# A minibinder against an Actinomycetospora polyketide cyclase family protein

The target is a polyketide cyclase/dehydrase and lipid transport protein from Actinomycetospora, possibly a single domain of it.

Target sequence: MARNLTSWAVTADDVPPATAAFIRRQGTTRGLDRDPLAEVTHGLRVDEETMARRPVGPRSERHTTEMLLTPELLIISYRQGVDDTALHVDPNARVSFHRLDQLEVAKPTVGLAKRAPGALPTPPQSVVSVTSTPLGGAQRTTRHVAAGIGPEVTRFREALDAAVERCRPPSL

Starting minibinder, 81 residues: MSSPEIDKLVQKQVKKTMKNPEARKKLLKLLDDEKELEDFIEEIAIEVIEELGITDPFERYFFRQNFVFNIFQELDELENQ

Predicted starting complex, target first:
Amino acid sequence: MARNLTSWAVTADDVPPATAAFIRRQGTTRGLDRDPLAEVTHGLRVDEETMARRPVGPRSERHTTEMLLTPELLIISYRQGVDDTALHVDPNARVSFHRLDQLEVAKPTVGLAKRAPGALPTPPQSVVSVTSTPLGGAQRTTRHVAAGIGPEVTRFREALDAAVERCRPPSL
Amino acid sequence: MSSPEIDKLVQKQVKKTMKNPEARKKLLKLLDDEKELEDFIEEIAIEVIEELGITDPFERYFFRQNFVFNIFQELDELENQ
């Protein structure tokens, strides 16, 4: 077993205080003039534990990723570990802010949906993949978040797709 | 390393993996079992991360997620040629 994923729905209030403070500070640094957490409509938290299987002994890595959706933004927050009680966010924490009006969400089934039965597995349905130029960034990048499979993940993906569609610029 | 630099490194390693006959054969053998396929790709990703000496936790996480996704895309493209 290479990894364990646990995912569940969260609200803005479920974001640990140190992480919430970090997100707000980073939002201000990137030019947001409002609290980015005040308008969260959907959130998904993913805790991951990964085991190295090398002869030099197993090493456990633990990560927490939170995807927080607002009417205008997708916020992706990463931190090492799963400790929610820390007073300060860990030094490895990262957050990115993605405008929904320029966000592309990968569809896992496009190629494989053409082939039944014996079709190849779809690209991992457990992965949320988005492409944009994040706030404060200079280049389009793709971010992949291993979210797992389950009804809460499905609900989050549907909400994300709908929000992106609502923000899509009109075709001219 | 920046995200674009990690992406470049991921692409290089994905190509290398897809050219490896033993890895390629096992990937193709596992196409019917998405869980086993994903687990095998994760094992490769971890080995590659260790070989490259990537130590930063976020960079290891980002590389691994990017690598897994791109191997799946390569396999999908092979079957839709």
């Amino acid at each position: 077993m290479a990894r364990n994923l646990t995912s569940w729905a969260v609200t803005a209030d479920d974001v640990p205080p140190a992480t919430a403070a970090f997100i707000r500070r980073q939002g201000t640094t990137r030019g947001l003039d409002r609290d980015p957490l005040a308008e969260v409509t959907h959130g998904l938290r993913v805790d991951e534990e990964t085991m190295a299987r090398r002869p030099v002994g197993p090493r456990s890595e633990r990560h927490t990723t939170e995807m927080l959706l607002t009417p205008e933004l997708l916020i992706i927050s990463y931190r090492q570990g799963v400790d929610d009680t820390a007073l300060h966010v860990d030094p490895n924490a990262r957050v990115s802010f993605h405008r929904l009006d320029q966000l592309e969400v990968a569809k896992p089934t496009v190629g494989l949906a053409k082939r039944a039965p014996g079709a190849l597995p779809t690209p991992p349905q457990s992965v949320v993949s988005v492409t944009s130029t994040p706030l404060g960034g200079a280049q389009r990048t793709t971010r992949h978040v291993a979210a797992g499979i389950g009804p809460e993940v499905t609900r989050f993906r549907e909400a994300l797709d709908a929000a992106v569609e609502r923000c899509r610029p009109p075709s001219l | 390393m920046s995200s674009p630099e990690i992406d470049k490194l991921v692409q290089k390693q994905v190509k290398k993996t897809m050219k490896n006959p033993e890895a390629r054969k096992k990937l193709l053998k596992l196409l019917d079992d998405e869980k086993e396929l994903e687990d095998f790709i994760e094992e490769i990703a971890i080995e590659v991360i260790e070989e490259l000496g990537i130590t930063d936790p976020f960079e290891r996480y980002f590389f691994r997620q990017n690598f897994v996704f791109n191997i799946f895309q390569e396999l999908d493209e092979l079957e839709n040629q």

All structures and effects on binding here are computed by a predictive model, not measured.

The binder's fourth helix lies across the target's strands, presenting Phe58, Tyr61, Phe62 and Phe69, and ends near target Leu112 and Leu120. Its third helix offers acidic side chains to target Arg3 and Arg53. Each candidate changes binder residues in the baseline, the best design so far.

## The third helix and the strand face

The first candidate changes glutamate 50 to aspartate and asparagine 80 to serine, which does essentially nothing to predicted binding. Glu50 rests against target Arg54, and the shorter aspartate forms a salt bridge with it, to no evident net benefit. Asn80 only grazes the target, so serine has little to lose. The baseline stays.

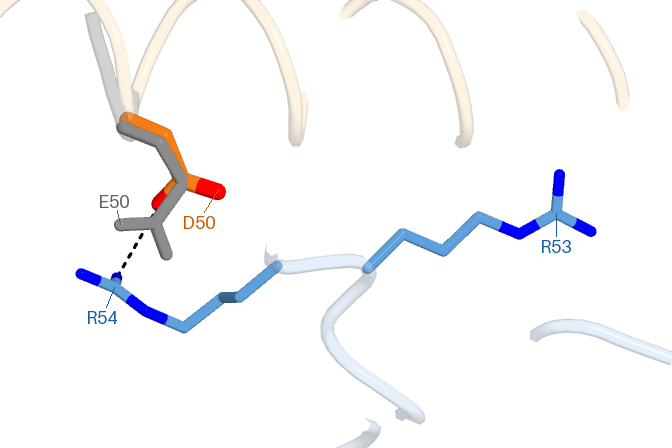
Glutamate 50 to aspartate beside target Arg53 and Arg54, with the old side chain gray, the new one orange and target residues blue. Only one of the repeated predictions is pictured each time, with dashes for its possible hydrogen bonds; the text counts only contacts that most of the models share.

With glutamate 38 to serine, arginine 64 to phenylalanine and valine 68 to leucine, predicted affinity sinks far below the baseline. The model cannot place this binder reliably. Val68 has no lasting contact, but Glu38 pairs with target Arg3 and Arg64 with target Glu48. Neither replacement carries a charge, which may explain the loss.

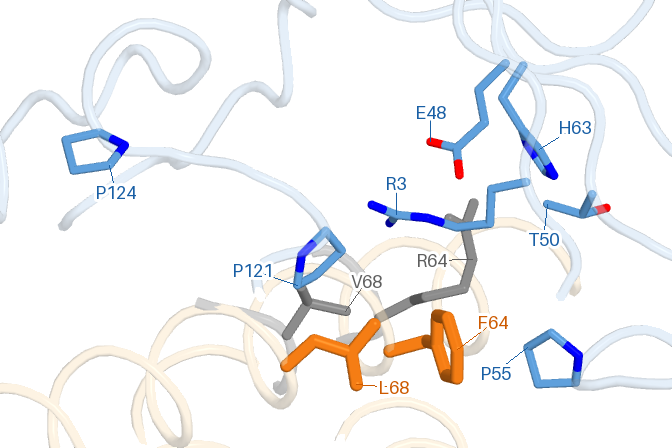
Arginine 64 to phenylalanine and valine 68 to leucine near target Arg3, Glu48 and Pro124.

Given arginine 64 to tyrosine and glutamine 65 to lysine, the model expects greatly diminished binding and finds no convincing pose. Both original residues engage target Glu48, the arginine by a salt bridge and the glutamine by a hydrogen bond. A positive charge one position along apparently cannot stand in for that arrangement.

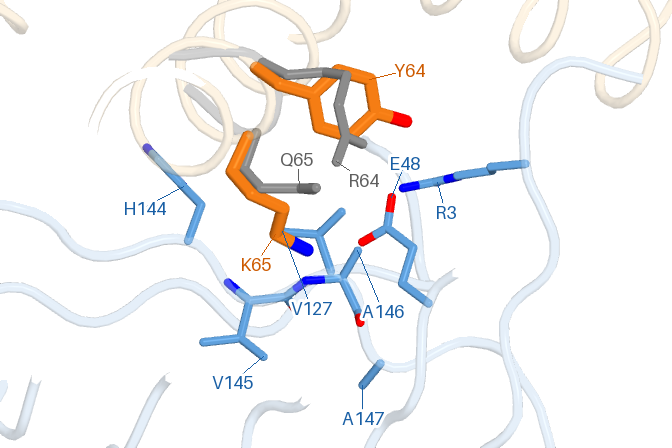
Arginine 64 to tyrosine and glutamine 65 to lysine, laid onto the baseline pose, near target Glu48 and His144.

Under glutamate 42 to aspartate, glutamate 50 to tryptophan and tyrosine 61 to glycine, the predicted interface becomes far weaker, with no dependable placement. Tyr61 lies against target His63 and Tyr78 and hydrogen bonds to target Thr65. Glycine removes that side chain and tends to destabilize helices. Shortening Glu42, a partner of target Arg3, or adding bulk beside target Arg54 could also contribute.

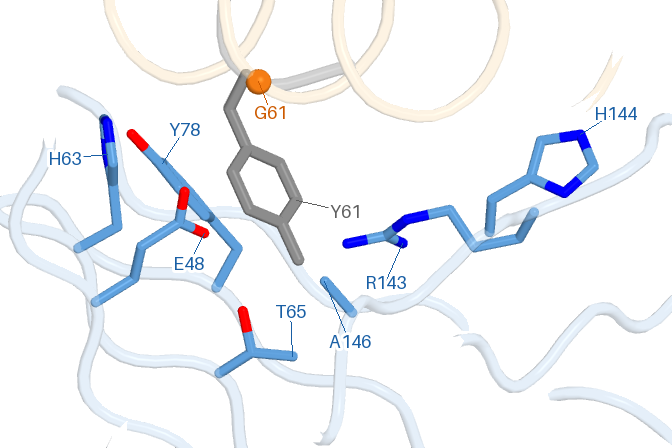
Tyrosine 61 to glycine, laid onto the baseline pose, near target His63, Thr65 and Tyr78.

## The start of the fourth helix

Changing glutamate 47 to lysine, proline 57 to isoleucine and arginine 60 to glutamine lowers predicted affinity. Position 47 gives up only a glancing contact. Isoleucine still meets target Gln80 but loses proline's contact with target Asn92 and its backbone hydrogen bond to target Tyr78. Neutral glutamine also forfeits Arg60's salt bridge to target Glu61, a plausible cost.

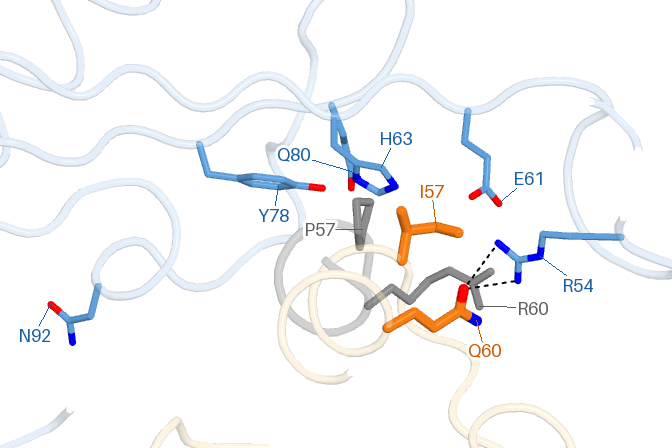
Proline 57 to isoleucine and arginine 60 to glutamine near target Glu61, Gln80 and Asn92.

The candidate with glutamate 34 to valine, phenylalanine 58 to aspartate and phenylalanine 62 to threonine is classed by the model as strongly affinity-reducing. No reliable pose emerges. Glu34 touches target Pro121, but the rings seem the larger sacrifice: both lie against target Arg143, and Phe58 also meets target Tyr78 and Arg94. Aromatic faces suit arginine's flat charged group, and small polar residues cover less of it.

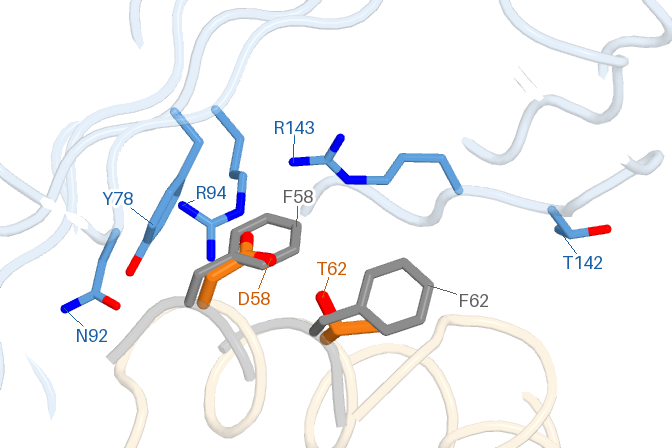
Phenylalanine 58 to aspartate and phenylalanine 62 to threonine near target Tyr78, Arg94 and Arg143.

What glutamate 43 to isoleucine, proline 57 to glutamate and arginine 60 to lysine do to predicted binding is reduce it. Isoleucine cannot keep the salt bridge to target Arg53. Glu57 retains proline's packing partners but brings a negative charge close to target Glu61, while Lys60, though positive, fails to hold that residue as arginine does. The baseline is still the starting design.

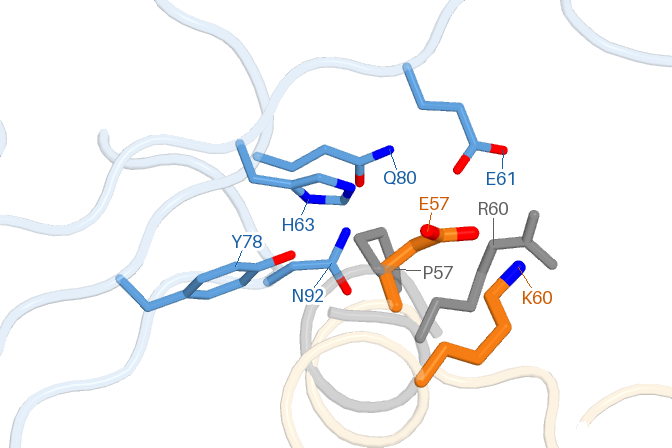
Proline 57 to glutamate and arginine 60 to lysine near target Glu61, Gln80 and Asn92.

## Along the fourth helix and its flanks

With glutamate 43 to aspartate, phenylalanine 69 to tyrosine and glutamate 79 to leucine, predicted affinity rises above the baseline. Asp43 keeps the salt bridge to target Arg53. Tyr69 stays against target His144 and also reaches target Val127. Position 79 trades target Leu120 for Leu112 and Arg115, and binder Phe72 now meets target Leu112 too. This hydrophobic cluster may help, although no change is tested alone. All three carry forward as the new baseline.

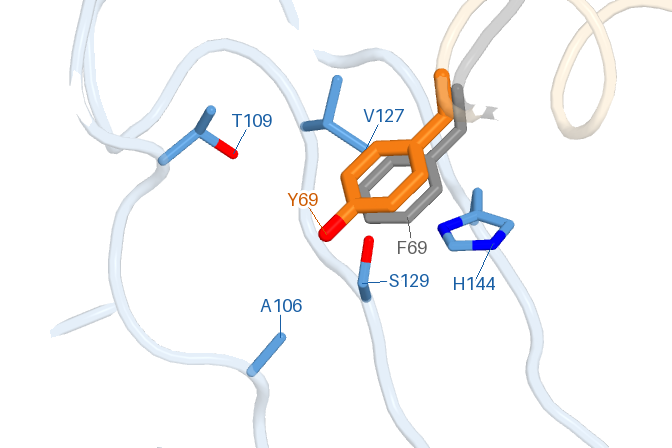
Phenylalanine 69 to tyrosine near target Val127, Ser129 and His144.

Given glutamate 34 to histidine, phenylalanine 58 to aspartate and asparagine 80 to aspartate, the model expects much poorer binding. The binder shifts, and its first helix loses contacts with target Gln139 and Thr141. His34 finds target Ile149, Asp80 pairs with target Lys114, and Asp58 hydrogen bonds to target Tyr78 and Gln80. These gains apparently cannot replace the ring's packing against target Arg94 and Arg143.

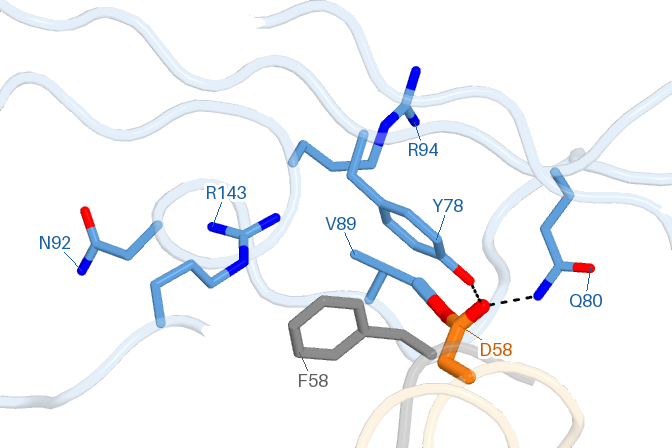
Phenylalanine 58 to aspartate near target Tyr78, Gln80, Arg94 and Arg143.

Under aspartate 56 to asparagine, phenylalanine 58 to leucine and tyrosine 69 to leucine, the modelled interface weakens sharply and the binder's position becomes uncertain. Asparagine lacks the charge that pairs Asp56 with target Arg94. The leucines are hydrophobic but have no flat face to offer target Arg143 or His144, so shape may matter as well.

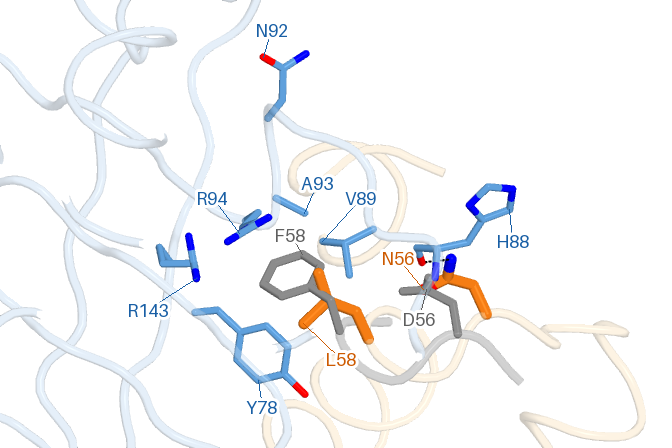
Aspartate 56 to asparagine and phenylalanine 58 to leucine near target Tyr78, Arg94 and Arg143.

Changing aspartate 39 to leucine and leucine 75 to alanine lowers predicted affinity. Position 39 merely brushes the target's amino terminus before and after. Alanine no longer reaches target Leu112 as Leu75 does, and binder Tyr69 loses target Val127. Thinner hydrophobic packing is a reasonable explanation.

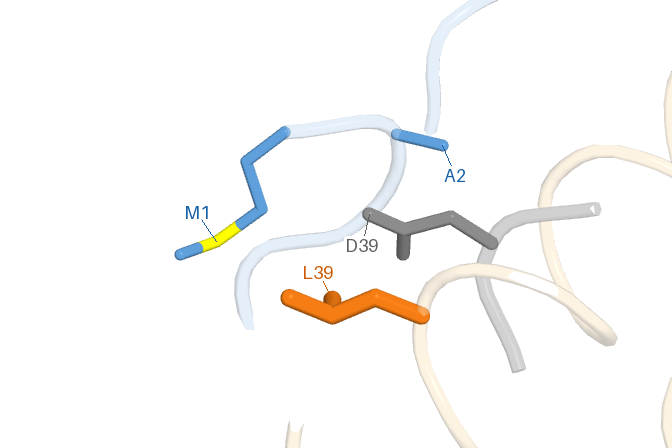
Aspartate 39 to leucine beside target Met1 and Ala2.

Arginine 64 to histidine, tyrosine 69 to lysine and glutamine 73 to leucine together fall in the strongly affinity-reducing class of predictions, with no trustworthy pose. Gln73 hardly meets the target. Histidine, shorter than arginine and mostly neutral, is a poor partner for target Glu48, and lysine puts a charge where a ring lay against target Val127 and His144.

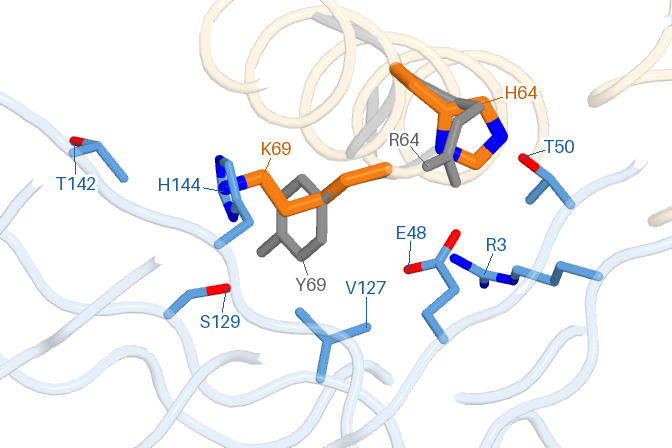
Arginine 64 to histidine and tyrosine 69 to lysine, laid onto the baseline pose, near target Glu48, Val127 and His144.

What proline 57 to valine, asparagine 66 to threonine and phenylalanine 72 to isoleucine do to predicted binding is essentially nothing, so the baseline stays. The new side chains keep the old packing partners: target Gln80 and Asn92 for Val57, target His144 for Thr66 and target Leu112 for Ile72. The backbone hydrogen bond from position 57 to target Tyr78 disappears, suggesting that it is dispensable.

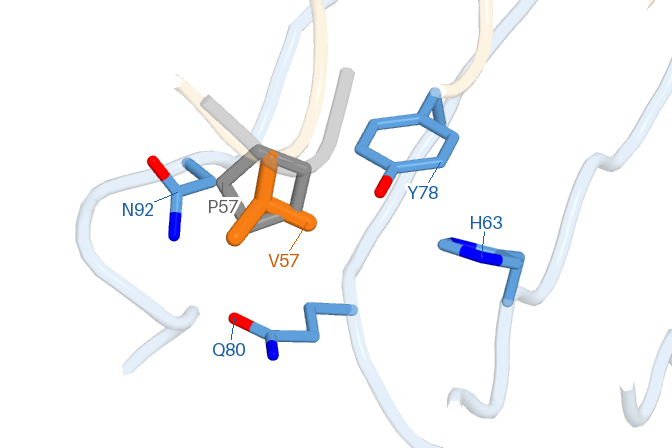
Proline 57 to valine near target Tyr78, Gln80 and Asn92.

## Around the strand bearing target His144

With aspartate 7 to asparagine and asparagine 66 to serine, computed affinity climbs above the baseline. Asp7 has no lasting contact, whereas Asn7 rests on target Thr142 and hydrogen bonds to its backbone; an amide can donate hydrogen bonds that a carboxylate cannot. Ser66 stays against target His144 and adds a hydrogen bond to it. Either or both may account for the gain, and both enter the baseline.

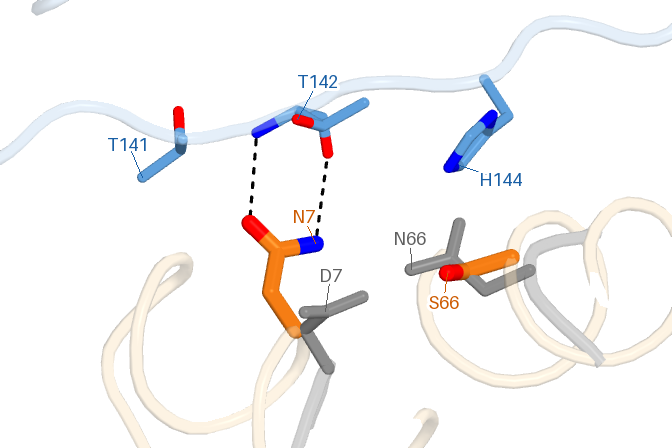
Aspartate 7 to asparagine and asparagine 66 to serine near target Thr141, Thr142 and His144.

Given phenylalanine 62 to glutamine, glutamine 73 to valine and asparagine 80 to serine, the model expects greatly diminished binding. Positions 73 and 80 have little or no contact either way, which points to position 62. Glutamine only skims target Arg143, where the ring sat firmly, and binder Gln65 loses a hydrogen bond to the backbone of target Ala146.

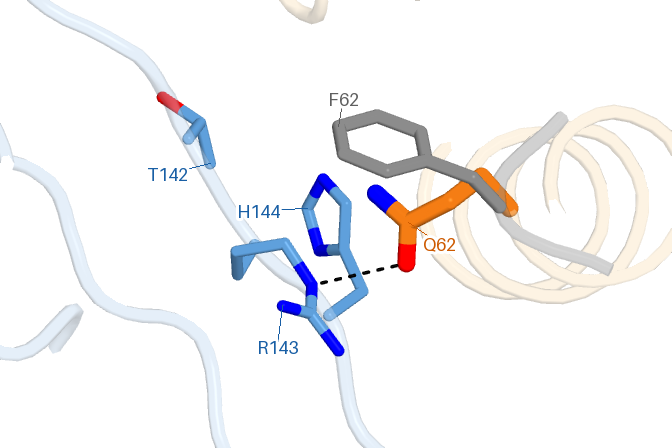
Phenylalanine 62 to glutamine near target Thr142, Arg143 and His144.

Under aspartate 39 to tryptophan, glutamine 65 to serine and tyrosine 69 to serine, the predicted interface becomes far weaker. The binder moves, and Trp39 meets target Met1 in place of the salt bridge that Asp39 makes to target Arg53 in this baseline. Both serines touch target His144 but seem too short for the rest: Ser65 loses hydrogen bonds to target Glu48 and Ala146, and Ser69 leaves target Val127 and Ser129.

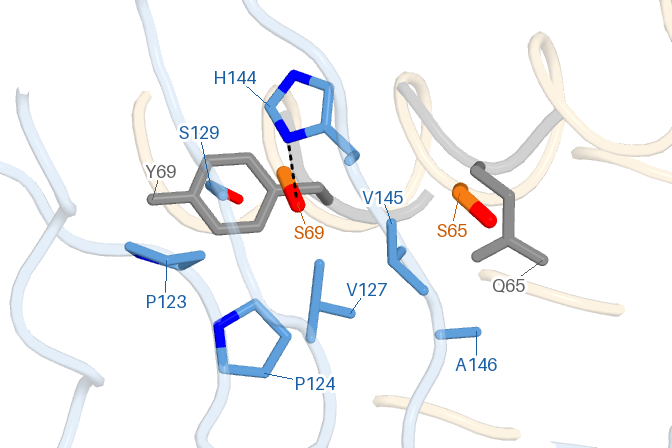
Glutamine 65 to serine and tyrosine 69 to serine near target Val127, Ser129, His144 and Ala146.

## The target's arginines

Changing glutamate 38 to aspartate and glutamate 42 to glutamine keeps predicted affinity about the same, and neither change is retained. Asp38 preserves the salt bridge to target Arg3. Gln42 gives up its own but still lies against that arginine and adds target Met1. One acidic partner may be enough here.

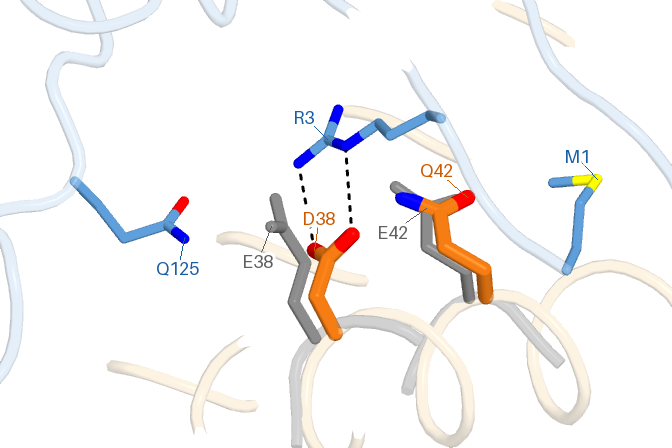
Glutamate 38 to aspartate and glutamate 42 to glutamine near target Met1 and Arg3.

The candidate with phenylalanine 58 to methionine and phenylalanine 72 to tyrosine is predicted to be strongly affinity-reducing. Tyr72 keeps target Leu112 and adds target Pro123 and Pro124. Methionine keeps target Tyr78 and Arg94 but misses Arg143, and binder Tyr61 loses its hydrogen bond to target Thr65. The missing ring is the likelier cause, since every candidate without Phe58 fares poorly, though always with other changes present.

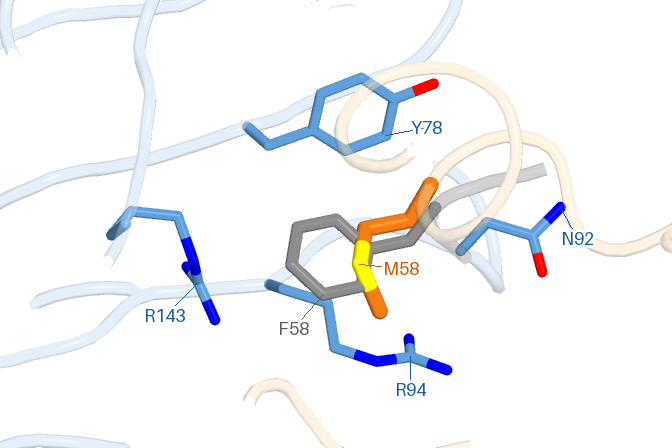
Phenylalanine 58 to methionine near target Tyr78, Arg94 and Arg143.

## The whole interface

The best design carries aspartate 7 to asparagine, glutamate 43 to aspartate, asparagine 66 to serine, phenylalanine 69 to tyrosine and glutamate 79 to leucine. Its interface is confidently modelled, and its predicted binding is far better than at the start.

Final sequence: MSSPEINKLVQKQVKKTMKNPEARKKLLKLLDDEKELEDFIEDIAIEVIEELGITDPFERYFFRQSFVYNIFQELDELLNQ

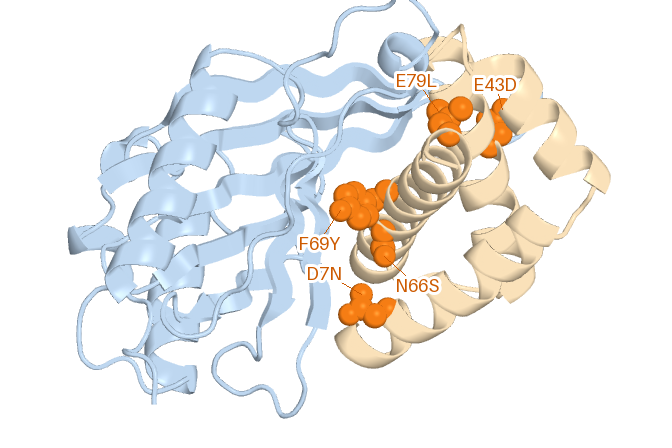
The final complex, with the target pale blue, the binder pale orange and side chains that differ from the start as orange spheres.

Because the changes come in groups, individual preferences are inferences. The predictions favor an aromatic face on the binder's fourth helix: Phe58 and Phe62 against target Arg143, Tyr61 against target His63 and Tyr78, and Tyr69 against target Val127 and His144. Beside it they favor Arg64 and Gln65 engaging target Glu48, and hydrophobic side chains at binder positions 72, 75 and 79 around target Leu112.

At the margins, they favor neutral hydrogen bonding from binder Asn7 and Ser66, and acidic partners for target Arg3, Arg53 and Arg94. Binder positions 42, 50, 57 and 80 tolerate some variation. The predictions argue against exchanging the central rings for aliphatic or polar side chains, disturbing the partners of target Glu48, or placing a negative charge beside target Glu61, even when new contacts appear elsewhere.